The starting design is a 94-residue minibinder that lies against the helices of a DUF3077 domain-containing protein from Pseudomonas.

Target: MRSECVHTQPVAFHRCNDGAHHLFNVQPDVPAHAALECACLLLDAAEELAVQATSTGSEQLGYACGYLIEMARAAMQACLEGDMGLMR

Starting design: SEEEIARFIEAFIDILEALAAAEDIDFDAEIDAKLRELEEALEEEDPENREIIRLLKRLFRRLRRFARLGGSDLAEFFRESGLDDSELGVRIAQ

Structure prediction before any mutation:
């Protein structure tokens, strides 16, 4: 329950069906330090995809970069939602 | 403190969304200010929060690398992927 008890809450992301739905959801109960470490790794991969998309003109690599950034943002938002569970 | 950690996470997300939206702000200055605040927090925080603060520093350093790539068309790139229109808080009429 203390500071080490910060865990994720679900966060739906990746709009689809004209915004009526979200395709993905962050799993609950992941320790914040693990989720943040995953976010770091996702951003590393996204950076490499951005570099390659720019150098090759690839639209598909660009989309992949955006998807990974969206995942990282969702993981971080899920930590923030978990902290909100401590009722600020 | 958990409030301080939450504020850093909020700041990270705000800056990331501003990057994706191609907002006209000095990203290097914003991120460097947060990194300085994180350095100070690391010196003052309890041991149990230090690991989280170190992860936040890593995240902001990666964001800074991203911002520097943005000078090469990154914002246009995010726009084409659709990331720029969903999470700015001003897109109520989507």
């Amino acid at each position: 329950m203390r500071s080490e008890c910060v865990h994720t809450q679900p966060v739906a992301f990746h709009r689809c069906n004209d915004g009526a739905h979200h395709l993905f959801n962050v799993q609950p109960d992941v320790p914040a330090h693990a989720a943040l470490e995953c976010a770091c790794l996702l951003l590393d991969a996204a950076e490499e995809l951005a570099v390659q998309a720019t150098s090759t003109g690839s639209e598909q690599l660009g989309y992949a970069c955006g998807y990974l950034i969206e995942m990282a943002r969702a993981a971080m938002q899920a930590c923030l939602e978990g902290d909100m569970g401590l009722m600020r | 403190s958990e409030e301080e950690i939450a504020r850093f996470i909020e700041a990270f997300i705000d800056i990331l969304e501003a990057l994706a939206a191609a907002e006209d702000i000095d990203f290097d200055a914003e991120i460097d200010a947060k990194l300085r605040e994180l350095e100070e927090a690391l010196e003052e925080e309890d041991p149990e929060n230090r690991e989280i603060i170190r992860l936040l520093k890593r995240l902001f350093r990666r964001l800074r690398r991203f911002a520097r790539l943005g000078g090469s068309d990154l914002a246009e790139f995010f726009r084409e992927s659709g990331l720029d229109d969903s999470e700015l808080g001003v897109r109520i009429a989507q």

Binder helices 1 and 3 cover a largely nonpolar patch that includes target L36, A39, C40, L43, I69 and M76, while helix 4 reaches toward target A50 and G62. Binder E17, R62 and R65 form salt bridges with target R73, D44 and E47, respectively.

The complexes described here are computer models, so every structure and binding outcome is a prediction, not a measurement. All substitutions are in the binder, and the starting design is the first running best.

## Variant 1

Q: Is the L69M, F77L, E87V variant predicted to bind more strongly than the running best?

A: No, about equally, so the running best stays. M69 gains packing on target E47, A50 and V51, while L77 keeps target A50 and G62 but loses A53. V87 remains peripheral.

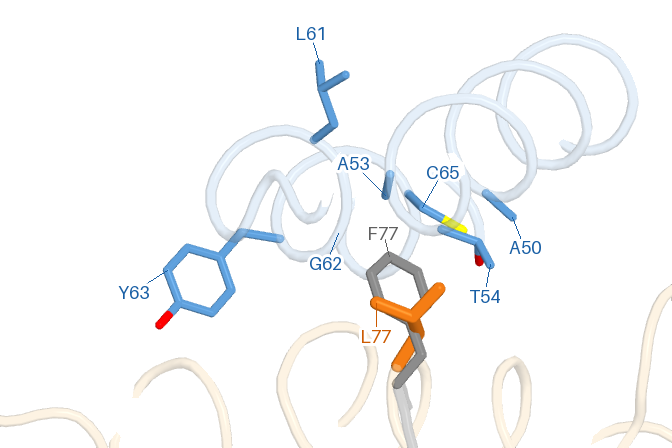
F77L near target A50, A53 and G62, with the old side chain gray, the new one orange and target residues blue. Here and below, any dashes link polar atoms that lie close in one sampled model; a bond that most other predictions lack is treated as absent in the text.

## Variant 2

Q: Is modelled complex formation favoured or disfavoured by E3P and L59F?

A: Strongly disfavoured. F59 keeps leucine's contacts with target A39, C40 and M76 and adds L36, but the ring may fit poorly. P3 makes no steady contact, though proline could disturb helix 1.

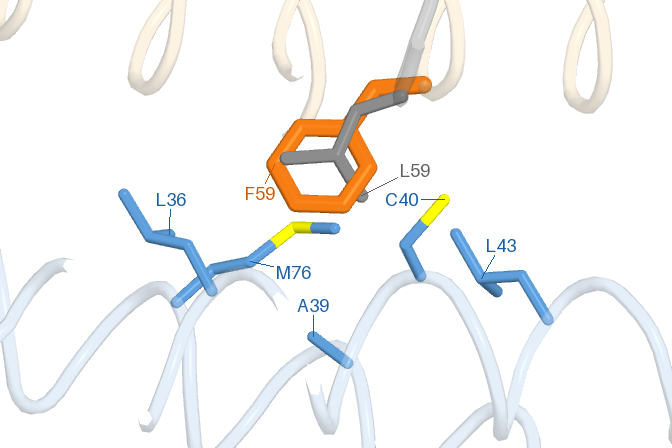
L59F among target L36, A39, C40 and M76.

## Variant 3

Q: What's the predicted verdict on E2T, A6L and S86Q?

A: Neutral. T2 removes a negative charge near target D83, L6 packs against target V6 and L80, and Q86 hydrogen-bonds to target R15 through backbone. These apparent gains do not displace the running best.

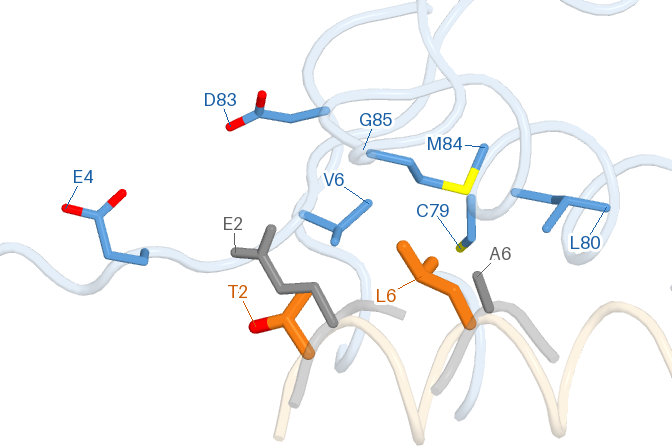
E2T and A6L near target V6, L80 and D83.

## Variant 4

Q: Is the computed effect of L55R, R58M and R62H on affinity enhancing, neutral or detrimental?

A: Detrimental. R55 gains a salt bridge to target E37 but gives up packing on H33 and L36. M58 only grazes target C40, and H62 trades the salt bridge with target D44 for a hydrogen bond to E47. The losses probably outweigh the new polar contacts.

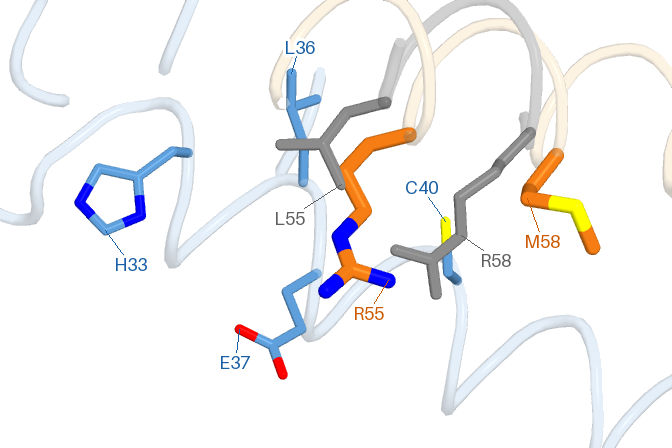
L55R and R58M beside target H33, L36, E37 and C40.

## Variant 5

Q: Would the L74A, F77Y variant be expected to bind less well than the running best?

A: No, about as well. Y77 exchanges packing on target A50, A53 and G62 for a hydrogen bond to T54. Position 74 has no steady contact either way. Neither substitution is kept.

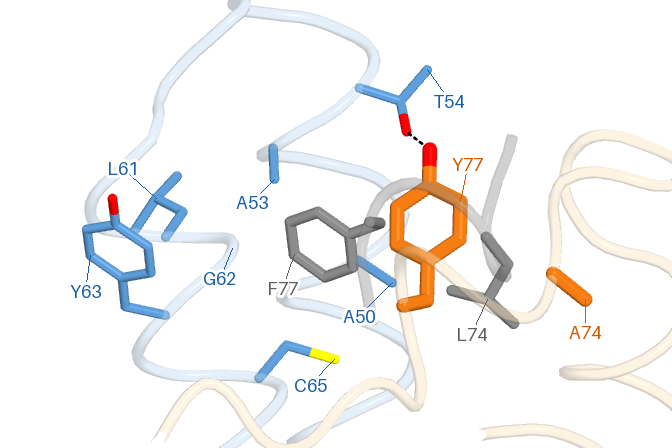
F77Y and L74A near target A50, A53 and T54.

## Variant 6

Q: Is the E3K, F12Y, L16I variant a stronger predicted binder than the running best?

A: No, much weaker. K3 reaches target M87. Y12 still packs on target L43 and M76 but brings a hydroxyl to nonpolar surroundings, and I16 nearly loses leucine's contact with target I69 and R73. Either of these last two changes could be costly.

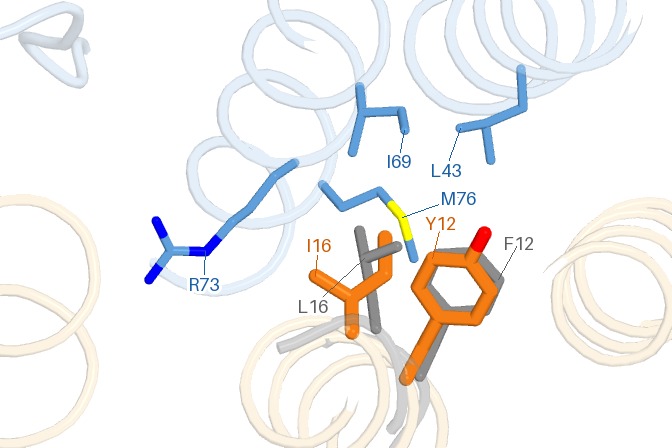
F12Y and L16I facing target L43, I69, R73 and M76.

## Variant 7

Q: Do F77A and F78K favour or disfavour complex formation in the model?

A: Neither, and the running best stands. Position 77 loses its steady contacts, and position 78 lets go of target I69. These rings seem dispensable, although a new salt bridge from binder R62 to target E47 may compensate.

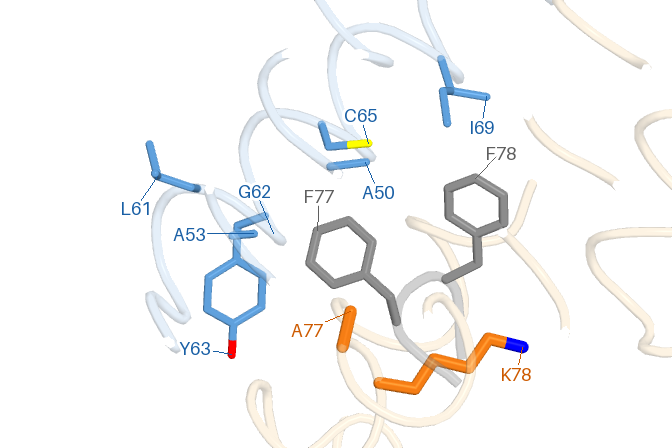
F77A and F78K near target A50, G62 and I69.

## Variant 8

Q: How are L59W and L83D predicted to fare?

A: Very unfavourably, with much weaker binding. No reliable pose emerges, so the new contacts are unknown. Tryptophan may be too bulky for leucine's place against target A39, C40 and M76, and aspartate puts a negative charge where binder L83 touched target E70.

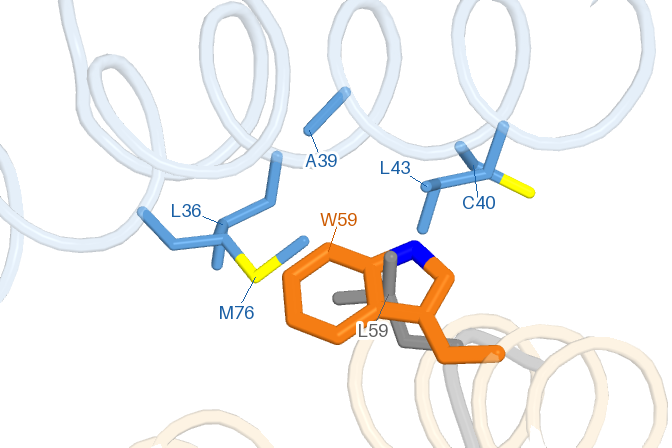
L59W with target A39, C40 and M76.

## Variant 9

Q: Are R58K, L59H and E80T enhancing, neutral or detrimental for predicted affinity?

A: Strongly detrimental. K58 still meets target C40, and T80 still only brushes target Y63. H59 retains leucine's partners and hydrogen-bonds to the backbone of target L36, but that may not repay the cost of moving a polar ring out of water.

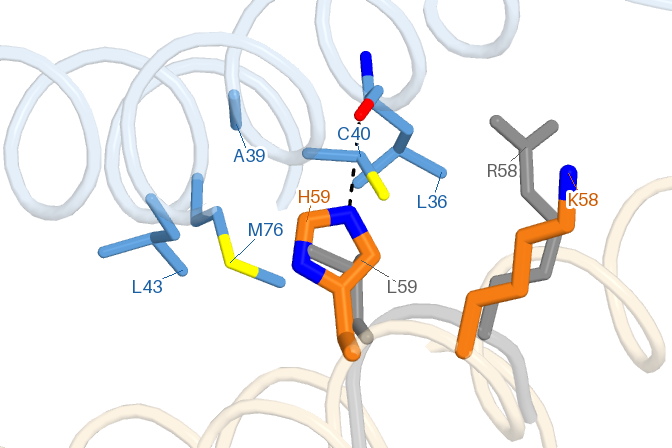
L59H and R58K beside target L36, A39, C40 and M76.

## Variant 10

Q: Would the L16Y, L59K variant bind less well than the running best, as modelled?

A: Yes, far less well, and its placement is uncertain. Lysine brings charge to a nonpolar site, while tyrosine enlarges the side chain facing target I69 and R73. Either could disrupt the fit.

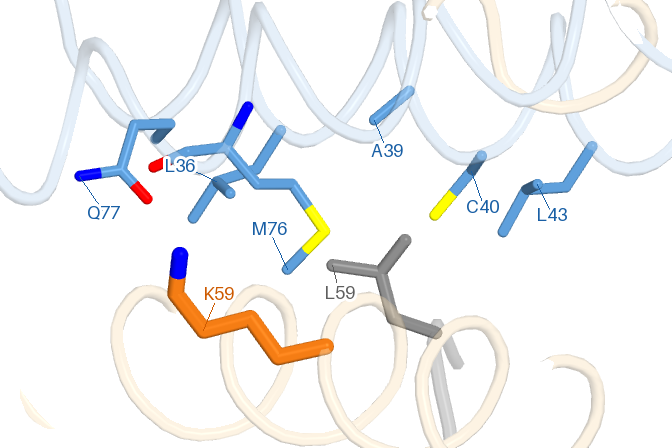
L59K laid onto the earlier design's pose, near target A39, C40 and M76.

## Variant 11

Q: Is the S72E, F77I variant predicted to be a stronger binder?

A: No, roughly equivalent, so it is set aside. I77 keeps target G62 and swaps A50 and A53 for C65, again suggesting a tolerant site. Position 72 has no steady partner before or after.

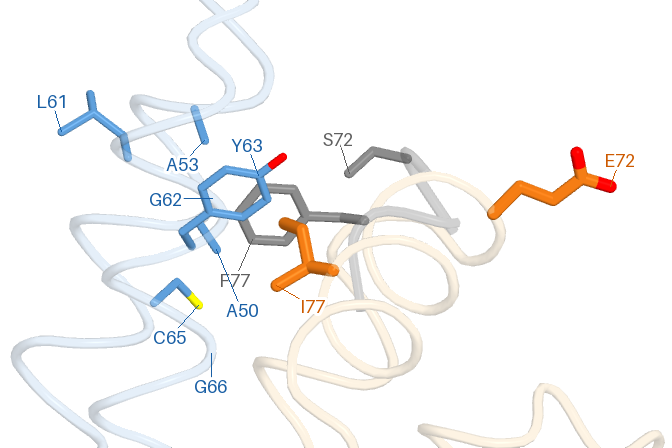
F77I and S72E near target A50, G62 and C65.

## Variant 12

Q: Is computed complex formation favoured or disfavoured by L59D and S72M?

A: Disfavoured. D59 only skims the target surface that leucine packed against, as one might expect of a short, charged side chain. M72 has no steady target contact, making position 59 the likelier cause.

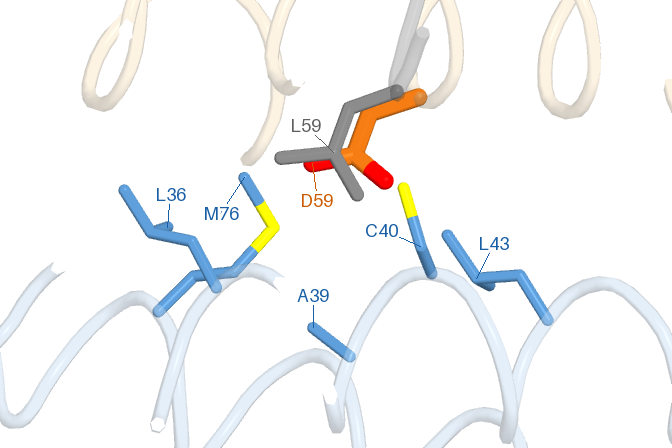
L59D facing target L36, A39, C40, L43 and M76.

## Variant 13

Q: What's the modelled verdict on L59K and Q94M?

A: Very unfavourable, with no dependable pose. Binder Q94 had no steady target contact to lose, so suspicion falls on the lysine, shared with variant 10, which replaces nonpolar packing with charge.

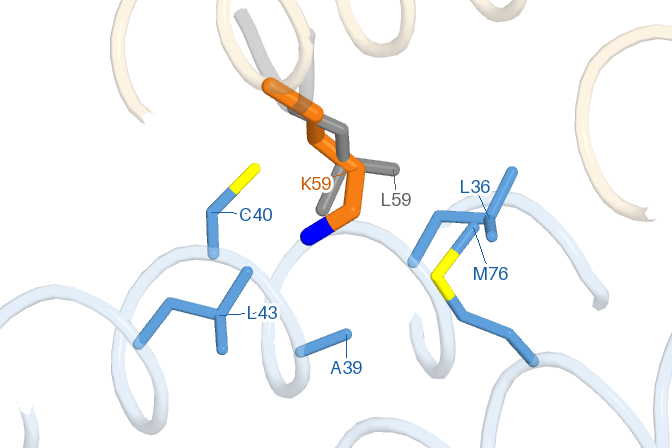
L59K placed on the earlier design's pose, beside target A39, C40 and M76.

## Variant 14

Q: Is the predicted effect of L16Y, L55I and L69N enhancing, neutral or detrimental?

A: Strongly detrimental. Y16 and I55 keep their predecessors' partners, and N69 remains marginal. However, the binder shifts, and helix 4 loses packing on target A50, A53 and Y63. The bulk of Y16 may be responsible, but the contacts do not settle it.

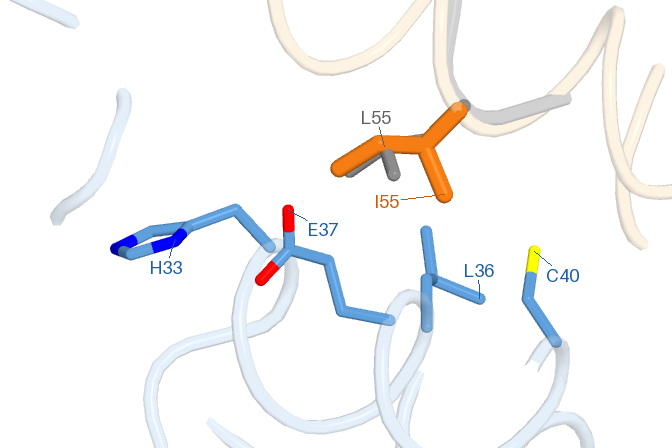
L55I against target H33, L36 and E37.

## Variant 15

Q: Would the I9F, L55I variant be expected to bind less well than the running best?

A: No, it would bind better, and it becomes the running best. Where I9 packed only on target M76, F9 also reaches L36, C79, L80 and D83, and binder A6 gains a backbone hydrogen bond with target D83. I55 keeps target H33, L36 and E37. A ring filling spare nonpolar space is the likely explanation, although I9F is not tested alone.

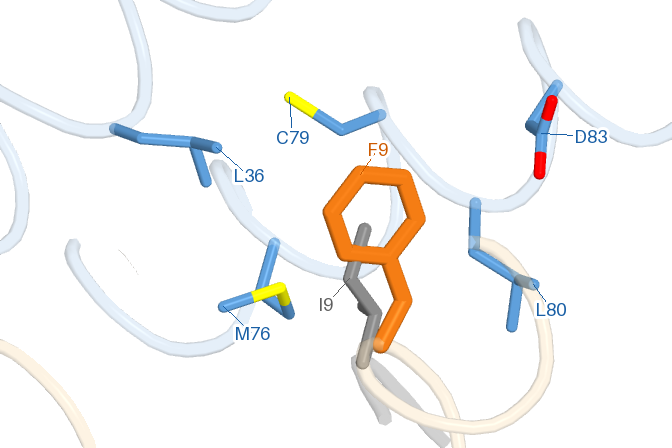
I9F among target L36, M76, C79, L80 and D83.

## Variant 16

Q: Is the I13N, E48I, L59N variant predicted to bind more strongly than the new running best?

A: No, far more weakly. I48 gains contact with target S3 and C5. N13 hydrogen-bonds to target Q77 but loses packing on R73, while N59 bonds to the backbone of target L36 and C40 but loses A39. Hydrogen bonds appear to be poor replacements for nonpolar packing here.

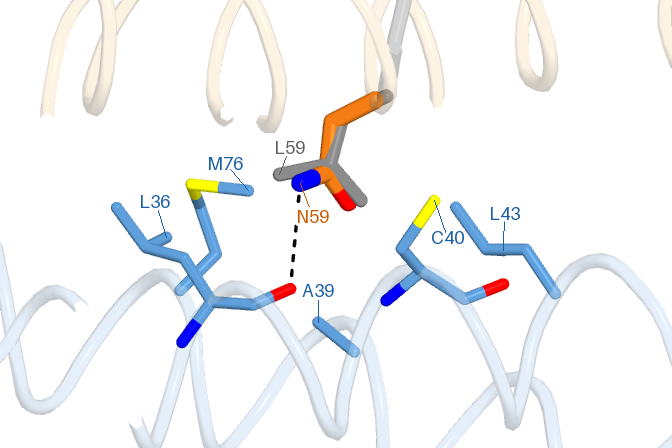
L59N near target L36, A39, C40 and M76.

## Variant 17

Q: Do A6R and S86T favour or disfavour the modelled complex?

A: They strongly disfavour it. R6 packs on target L80, but the backbone hydrogen bond with target D83 disappears, as do binder E2's contacts with target D83, L86 and M87. T86 stays marginal. Arginine may dislodge this end of helix 1.

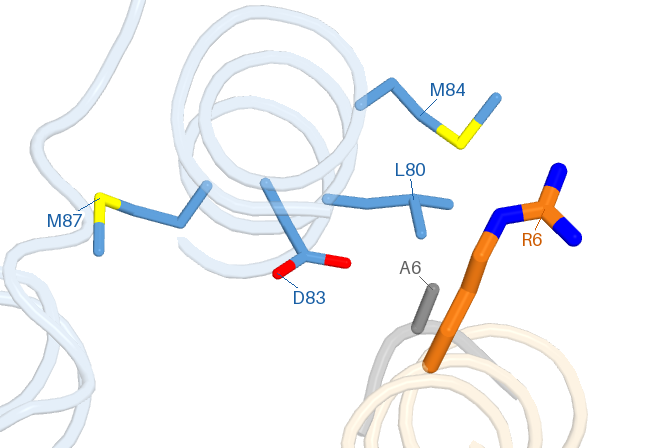
A6R near target L80, D83 and M87.

## Variant 18

Q: What's the predicted verdict on D73T, F77I and S86T?

A: Favourable: binding improves, and all three are kept. I77 packs on target A50 and C65 in place of A53 and G62. T73, like D73, only grazes target T54, and T86 has no steady contact. These small changes do not clearly explain the gain, and F77I brought none in variant 11.

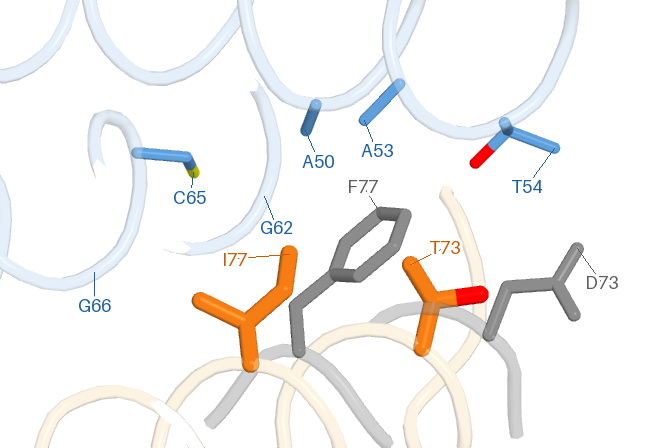
F77I and D73T near target A50, T54 and C65.

## What the target wants

The overall best is variant 18, which carries I9F, L55I, D73T, F77I and S86T. It is predicted to bind better than the starting design, with a confidently modelled interface.

Final design: SEEEIARFFEAFIDILEALAAAEDIDFDAEIDAKLRELEEALEEEDPENREIIRILKRLFRRLRRFARLGGSTLAEIFRESGLDDTELGVRIAQ

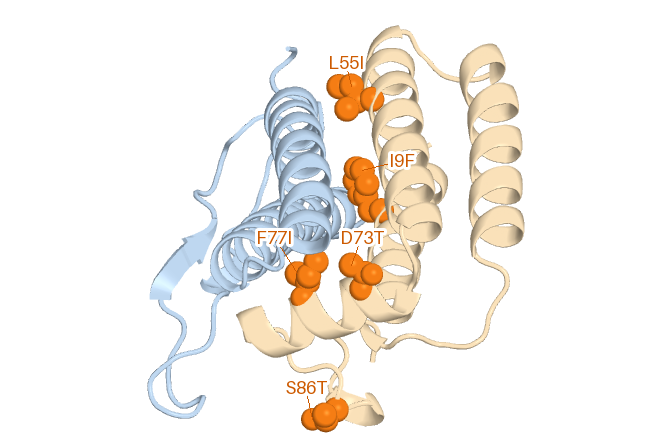
The final complex, with the target pale blue, the binder pale orange and side chains that differ from the start as orange spheres.

The predictions favour a nonpolar core on binder helices 1 and 3. Leucine at 59, against target L36, A39 and C40, has the strongest support: every variant with an aromatic, polar or charged replacement fares worse, though each carries other substitutions too. The models also favour phenylalanine at 9, reaching across target M76 and L80, and leucine or isoleucine at 55. F12, I13 and L16 appear best retained, and binder F66 covers target L43 and I69 in both the starting and final designs.

Around this core, the best model pairs binder E17 with target R73, and binder R58, R62 and R65 with target E37, D44 and E47, respectively. Position 77 accepts varied side chains. The predictions argue against arginine at 6, tyrosine at 16, and trading the core's nonpolar packing for charges or hydrogen bonds.